A serine at the start of a helix, with leucines and a phenylalanine nearby, marked the site on the target, an acyl carrier protein from Streptomyces. The binder was a nanobody. Every structure and every effect on binding described here came from computation, not from experiment.

Target sequence: MPSSAAVIERDLLQFLETVARESVRGPDDDLFAGGYLNSLGALELVAFLEGQYGIAVEVEDLDLDNFRSVTRIVDFVLAKRSAREQGGAPGAAAAAPGGGGR

Starting nanobody: EVQLVESGGGLVQPGGSLRLSCAASGFGNTNDDDSWVRQAPGKGLEWIGRIDDDGDTEYNPSLKSLVTISRDNSKNTLYLQMNSLRAEDTATYYCAKEVIYYDDDDRRYSFIIYWGQGTTVTVSS

This is the structural model for those sequences.
């Protein structure tokens, strides 16, 4: 059974409590300006998301708007899972390097 | 226009050494941190280390004995020296820059905004 948005949110709040050693006040709080994450913490978060949800985070996905809040991260995970299920629909991959650029 | 361009990748035998370069252009004089990150095939991003504008370095403890980060500010070039390479060091290597932001309350934060295209290192006999 795939994880729901609520399950992903709960998992993220637990992860962030561990990394930041404090509770995030709301799901829309800015995690970077609020001091919960820095760039190193962002890479730790990416590793967590990949391991927990089986998604692949590409370099082009590393955009502050994708990771700015718990809500945005949940949306990002759901979008990555949806794209994976559709087999990487070819029409959306303009000019971006494919992940297989060995 | 802002660019980071890695070079120096290629095929190297186990036990060998390789120096990667990252040329930066279009950035002006910023106090951003410079980092090296790698991604092995089928694996996640792995932080290698960083260098700040004072020249102080920090390394991933598991890689510290194998890597050295340096920068030549007169050339605006970041370097990664790798020694005693192993097959598990096969990866795409990226340089990156963090951009510093201030919010409305003057709280300072940063995020990696600029990534190079990557240079591939293959360690194989």
């Amino acid at each position: 059974m795939p994880s729901s948005a609520a399950v992903i949110e709960r998992d993220l709040l637990q992860f962030l409590e561990t990394v930041a050693r404090e509770s995030v006040r709301g799901p829309d709080d800015d995690l970077f300006a609020g001091g919960y994450l820095n760039s190193l913490g962002a890479l730790e978060l990416v590793a967590f998301l990949e391991g927990q949800y089986g998604i692949a985070v590409e370099v082009e996905d590393l955009d502050l708007d994708n990771f700015r809040s718990v809500t945005r991260i949940v949306d990002f995970v759901l979008a990555k899972r949806s794209a994976r299920e559709q087999g990487g629909a070819p029409g959306a991959a303009a000019a971006a390097p494919g992940g297989g650029g060995r | 226009e802002v660019q980071l361009v890695e070079s120096g990748g290629g095929l190297v035998q186990p036990g060998g050494s390789l120096r990667l370069s990252c040329a930066a252009s279009g950035f002006g004089n910023t106090n951003d941190d410079d980092s090296w990150v790698r991604q092995a095939p089928g694996k996640g991003l792995e932080w290698i280390g960083r260098i700040d504008d004072d020249g102080d370095t920090e390394y991933n403890p598991s890689l510290k004995s194998l890597v050295t980060i340096s920068r030549d500010n007169s050339k605006n070039t970041l370097y990664l020296q790798m020694n005693s390479l192993r097959a598990e060091d096969t990866a795409t290597y990226y340089c990156a820059k963090e951009v510093i932001y201030y919010d409305d309350d003057d709280r300072r934060y940063s995020f990696i905004i600029y990534w190079g295209q990557g240079t591939t290192v293959t360690v194989s006999s």

Numbering ran sequentially along each chain, without an antibody scheme. The nanobody's framework residues V37, L45, W47, Y94 and W115 covered target L40, L43, V59 and L62, while its CDR3 loop reached across target F32, A33, S39 and L62 to L64. Each trial introduced mutations into the parent sequence, meaning the best design so far.

The first trial changed the nanobody's R to Y at position 107 and Y to W at position 109. R107 had no lasting contact, whereas Y109 lay against target F32 and A33. In this variant, predicted binding was weaker than in the parent sequence. The complex could not be modelled reliably, so the cause remained unknown.

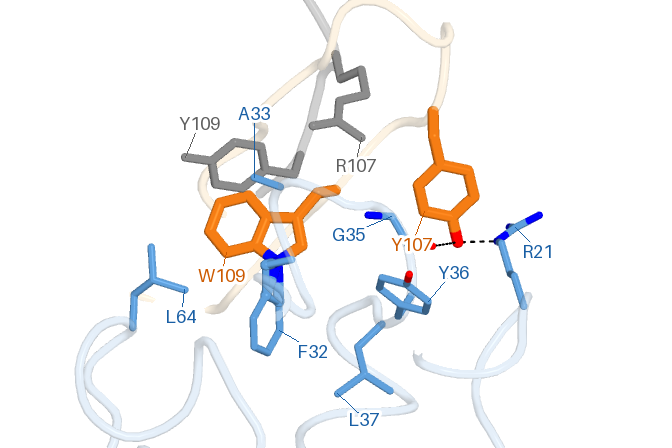
Y to W at position 109 and R to Y at position 107 near target F32 and A33, with old side chains gray, new ones orange and target residues blue. These views use one predicted model apiece and draw its polar contacts as dashes; the description keeps to bonds found in a majority of the models.

The second trial combined R to M at position 107 with F to V at position 111, whose ring sat among target F32, L62, D63 and L64. Upon these mutations, the complex was predicted to form less readily. No dependable structure emerged, but valine may have been too short to fill the ring's place.

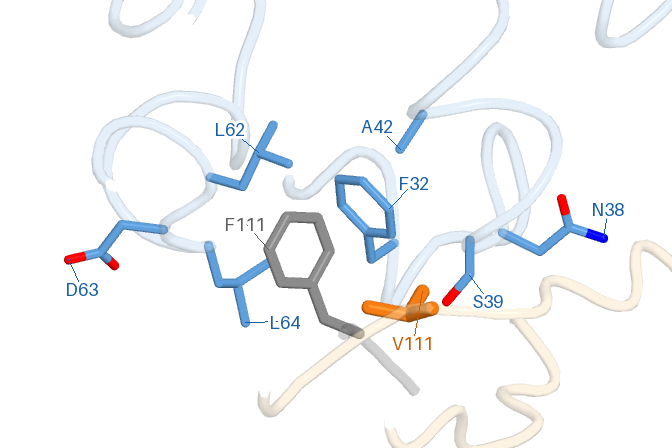
F to V at position 111, overlaid on the parent pose, among target F32, L62, D63 and L64.

The third trial changed D to N at position 103, beside target A33, and I to F at position 112, against target S39. Compared with the parent sequence, the pair produced much tighter predicted binding, and both were carried forward. N103 hydrogen-bonded to the backbone of target A33, and F112 extended to target L43. Binder R50 also gained a hydrogen bond to target S39, and binder F111 met target A42. An amide can donate a hydrogen bond where a carboxylate cannot, and a phenyl ring reaches farther than isoleucine, so either mutation could have helped.

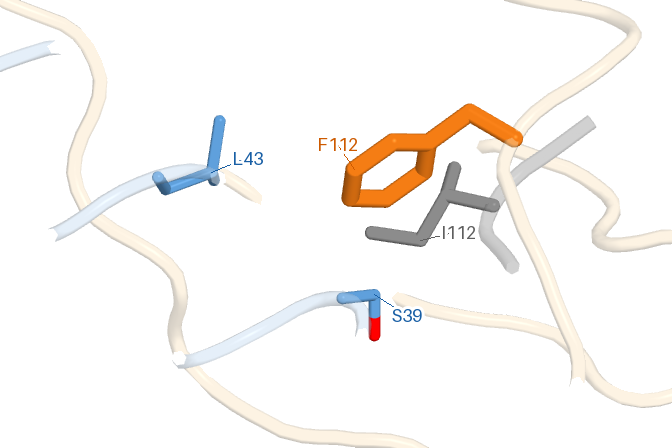
I to F at position 112, with target S39 and L43.

The fourth trial changed Y to G at position 101, which rested on target L64, and F to W at position 111, in the hydrophobic patch around target F32 and L62. For predicted binding, the pair was strongly detrimental. W111 added contact with target F67 and a hydrogen bond to the backbone of target L62, but G101 lost its partner and binder R50 released target S39. The additions apparently could not offset the missing tyrosine or the cost of fitting a larger ring.

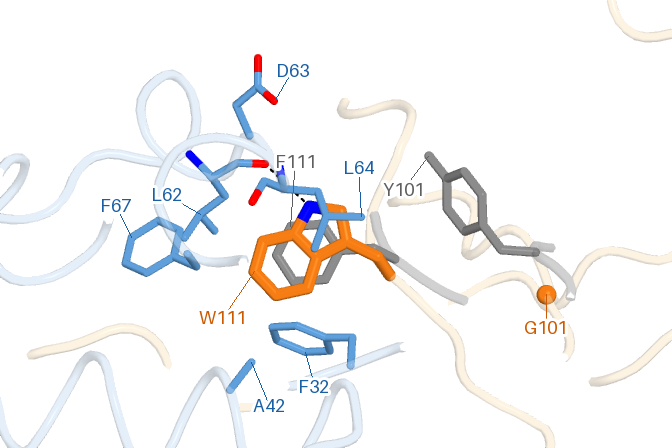
F to W at position 111 and Y to G at position 101, with target F32, L62, L64 and F67.

The fifth trial changed Y to M at position 109, which had covered target F32 and A33, and F to H at position 112, which had covered target S39 and L43. In this variant, the modelled association was far weaker than in the parent sequence. Its geometry was uncertain, though a flexible chain and a polar ring were plausibly poorer covers for these largely nonpolar surfaces.

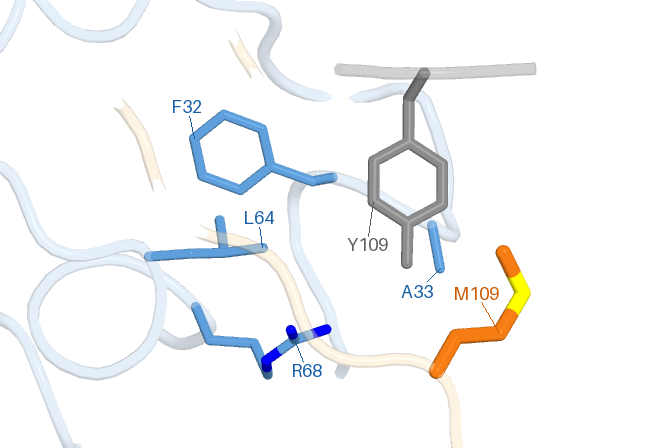
Y to M at position 109, overlaid on the parent pose, near target F32 and A33.

The sixth trial changed N to W at position 103 and R to S at position 107. N103 had bonded to the backbone of target A33, while R107 only grazed target A33 to G35. Upon mutation, the complex was expected to form much less readily. W103 still touched target A33 but made no hydrogen bond there. That loss may have mattered, even though binder Y109 gained contact with target L64 and a hydrogen bond to target R68.

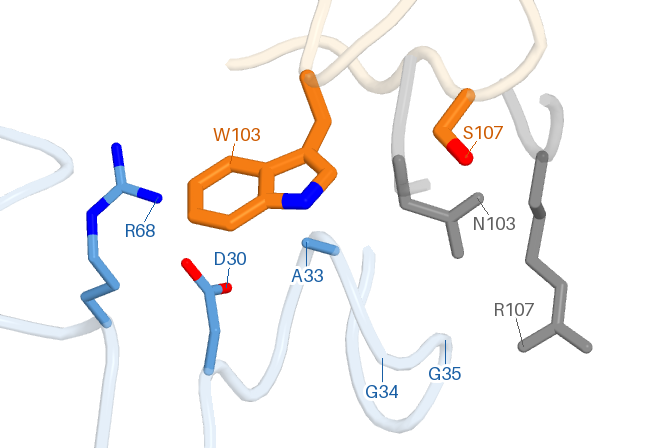
N to W at position 103 and R to S at position 107, with target A33, G34 and G35.

The seventh trial paired E to L at position 98, a hydrogen-bond partner of target S39, with R to T at position 107, on the rim. Relative to the parent sequence, these mutations produced much looser computed binding. The nanobody could not be placed with confidence. A leucine side chain cannot bond to a hydroxyl, which offered one possible explanation.

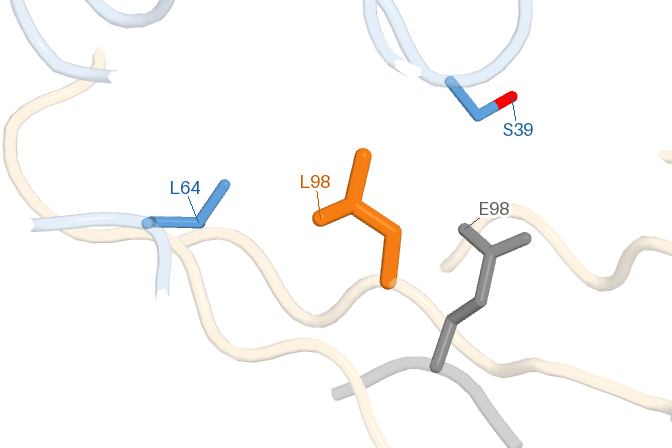
E to L at position 98, with target S39 and L64.

The eighth trial changed R to G at position 50, in CDR2, and Y to R at position 101. R50 had bonded to target S39, and Y101 had leaned on target L64. For modelled binding, the combination was detrimental. G50 made no persistent contact, and R101 lay close to target R68, while binder F111 picked up target F67. Repulsion between the arginines may have compounded the lost contacts.

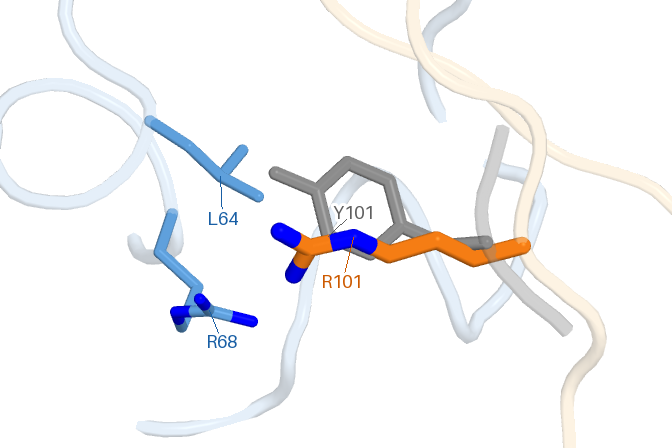
Y to R at position 101, with target L64 and R68.

The ninth trial changed Y to K at position 101, over target L64, and Y to W at position 109, over target F32 and A33. In this variant, the predicted hold on the target was far weaker than in the parent sequence. W109 kept the old contacts and reached target L64, but K101 found no stable partner, and binder R50 lost its bond to target S39. Tryptophan seemingly could not stand in for the ring missing from position 101.

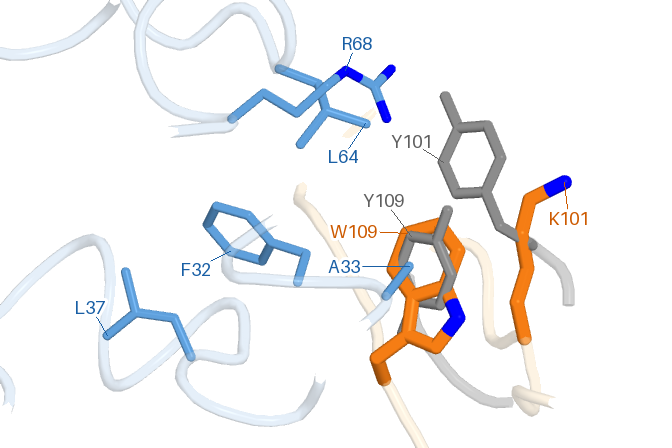
Y to W at position 109 and Y to K at position 101, with target F32, A33, L64 and R68.

The tenth trial changed Y to V at position 101 and N to L at position 103, the partners of target L64 and A33 respectively. Upon these mutations, the complex was predicted to form far less readily. No trustworthy arrangement was found. Being hydrophobic was perhaps insufficient, since valine lacked the tyrosine's reach and leucine the asparagine's amide.

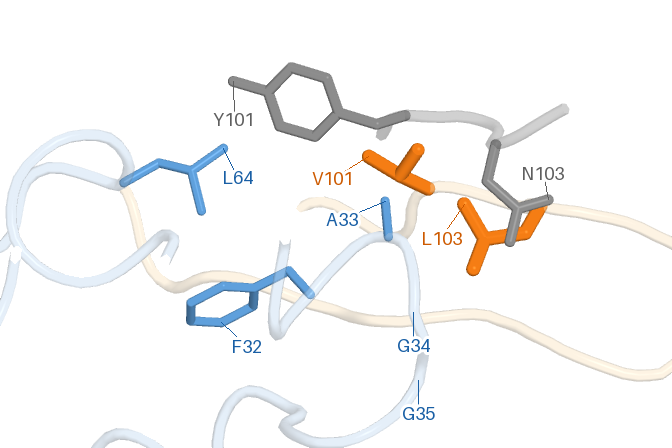
N to L at position 103 and Y to V at position 101, with target A33 and L64.

The eleventh trial changed Y to H at position 109, against target F32 and A33, and S to T at position 110, which merely brushed target S39. Compared with the parent sequence, they produced much looser predicted binding. Without a reliable model, the effects of the smaller ring and the added methyl group remained unexplained.

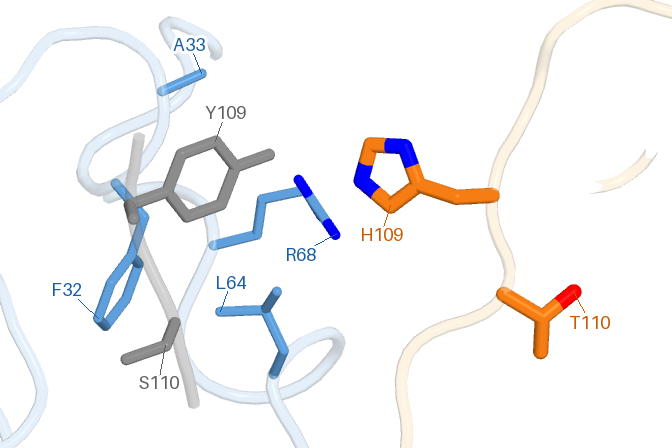
Y to H at position 109 and S to T at position 110, overlaid on the parent pose, near target F32 and A33.

The twelfth trial changed N to W at position 103, bonded to target A33, and F to N at position 112, resting on target S39 and L43. For computed binding, this was highly detrimental. The new contacts could not be established, but removing both the amide at 103 and the nonpolar ring at 112 was a likely cause.

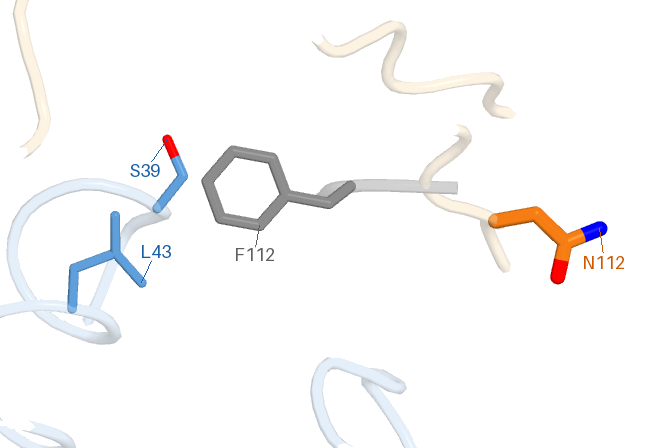
F to N at position 112, overlaid on the parent pose, with target S39 and L43.

The thirteenth trial exchanged aromatics: Y to F at position 109, beside target F32 and A33, and F to W at position 112, beside target S39 and L43. In this variant, predicted binding was weaker than in the parent sequence. The nanobody shifted, F109 moved to target G35 and N38, and W112 additionally reached target A42 and L62. The backbones of binder S110 and target S39 formed a hydrogen bond, but binder R50 and N103 lost theirs, and binder Y101 left target L64. The local gains probably came at the expense of the loop's overall fit.

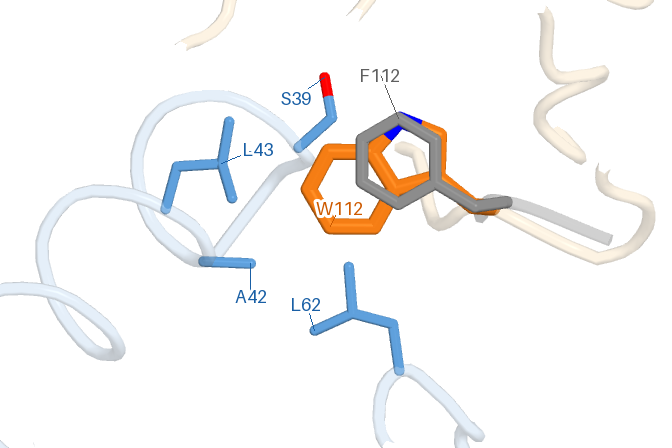
F to W at position 112, with target S39, A42, L43 and L62.

The fourteenth trial changed R to Y at position 50, bonded to target S39, and Y to I at position 101, on target L64. Upon mutation, the complex was expected to form much less readily. The model was too uncertain to show why, although isoleucine, like valine earlier, may have been a poor substitute for a long, flat side chain.

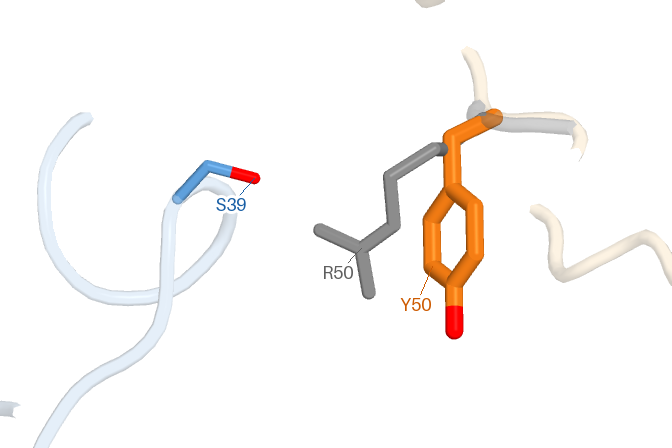
R to Y at position 50, overlaid on the parent pose, with target S39.

The fifteenth trial altered the hydrogen-bond partners of target S39, with R to H at position 50 and E to S at position 98. Against the parent sequence, these produced looser modelled binding. S98 kept its bond, but H50 made no regular contact, and the nanobody moved, taking its Y101 off target L64. Preserving a hydrogen bond with a shorter side chain evidently did not guarantee the surrounding fit.

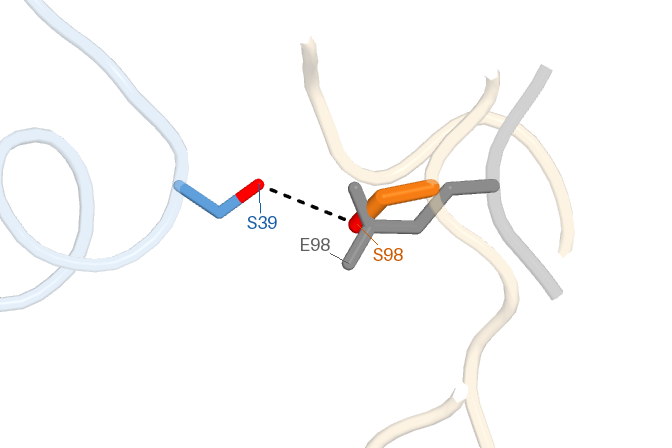
E to S at position 98, with target S39.

The sixteenth trial changed R to L at position 107, which skimmed target A33 to G35, and Y to L at position 109, on target F32 and A33. For predicted binding, the leucines were strongly detrimental. No credible placement resulted. A preference for tyrosine at 109 fitted every replacement tried there, though each had come with another mutation.

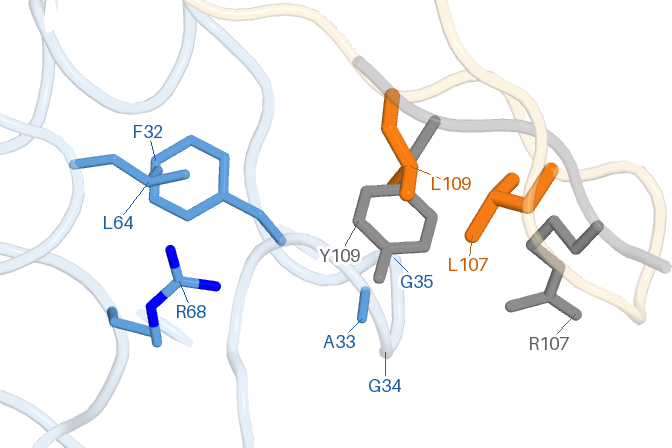
Y to L at position 109 and R to L at position 107, with target F32, A33, G34 and G35.

The seventeenth trial changed D to E at position 105 and I to D at position 113, neither of which had consistently touched the target. In this variant, predicted binding was far stronger than in the parent sequence, and both mutations were kept. E105 remained out of steady contact, and D113 only grazed target L64. The nanobody resettled, however, bringing its E98, F112 and W115 against target S39, L40 and L43 respectively, while its R50 gave up the bond to target S39. The mutated residues' own contacts did not explain the gain, which may have arisen indirectly through the shape of the loop.

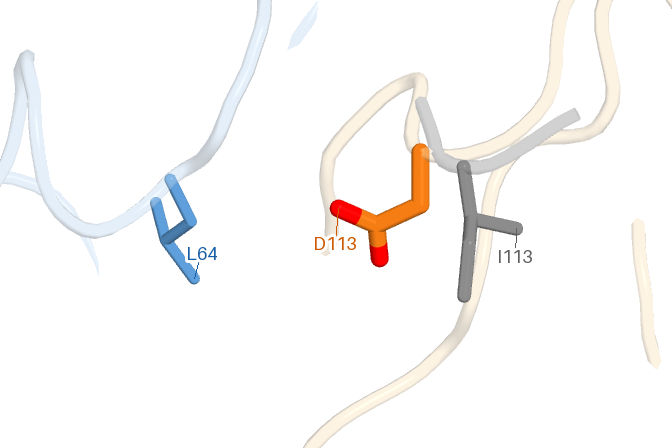
I to D at position 113, with target L64.

The eighteenth trial changed F to W at position 111 and F to L at position 112. F111 had nestled among target F32, A42, L62 to L64 and F67, and F112 had spanned target S39, L40 and L43. Upon these mutations, the complex was predicted to form far less readily than with the new parent sequence. W111 kept its neighbours and again bonded to the backbone of target L62, but L112 retained only target L43, and binder Y101 lost target L64. Reduced coverage, perhaps with crowding by tryptophan, was the likely cost.

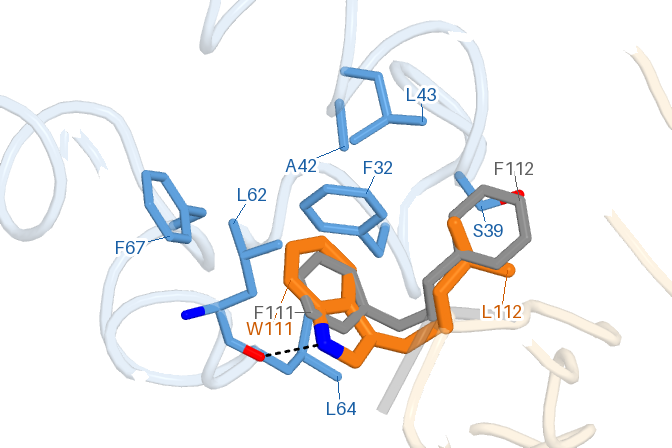
F to W at position 111 and F to L at position 112, with target F32, S39, L43, L62 and L64.

The best design overall came from the seventeenth trial and was predicted to bind far better than the starting nanobody, with a confidently modelled interface. It carried D to N at position 103, D to E at position 105, I to F at position 112 and I to D at position 113.

Final nanobody: EVQLVESGGGLVQPGGSLRLSCAASGFGNTNDDDSWVRQAPGKGLEWIGRIDDDGDTEYNPSLKSLVTISRDNSKNTLYLQMNSLRAEDTATYYCAKEVIYYNDEDRRYSFFDYWGQGTTVTVSS

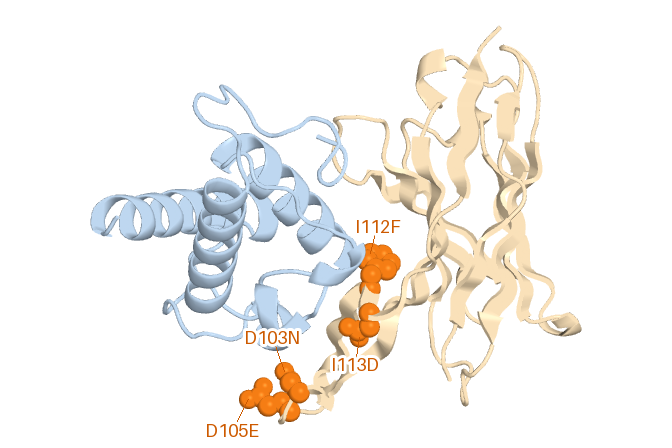
The whole final complex, with the target pale blue, the binder pale orange and the side chains that differ from the start as orange spheres.

The predictions favored a binder that covered this target's hydrophobic surface with closely fitted aromatic rings. Phenylalanine at 111 sat in the patch formed by target F32, A42, L62, L64 and F67, and phenylalanine at 112 spanned target S39, L40 and L43. Tyrosines at 101 and 109 flanked them, the former on target L64 and the latter on target F32 and A33. Framework residues V37, L45, W47, Y94 and W115 completed the cover, although they were never varied. The favored polar partners were glutamate at 98 for target S39 and asparagine at 103 for the backbone of target A33, whereas the hydrogen bond from binder R50 appeared dispensable. Binder E105 and D113 were favored together, despite little direct contact.

The predictions disfavored variants that traded the rings for small, aliphatic or more polar side chains, put a positive charge at 101 near target R68, or made 98 or 103 hydrophobic. Variants with tryptophan at 109, 111 or 112 also fell behind, even where it added contacts. Because every mutation came in a pair, these preferences remained inferences, but together they favored the fit of the whole loop over extra contacts at any single position.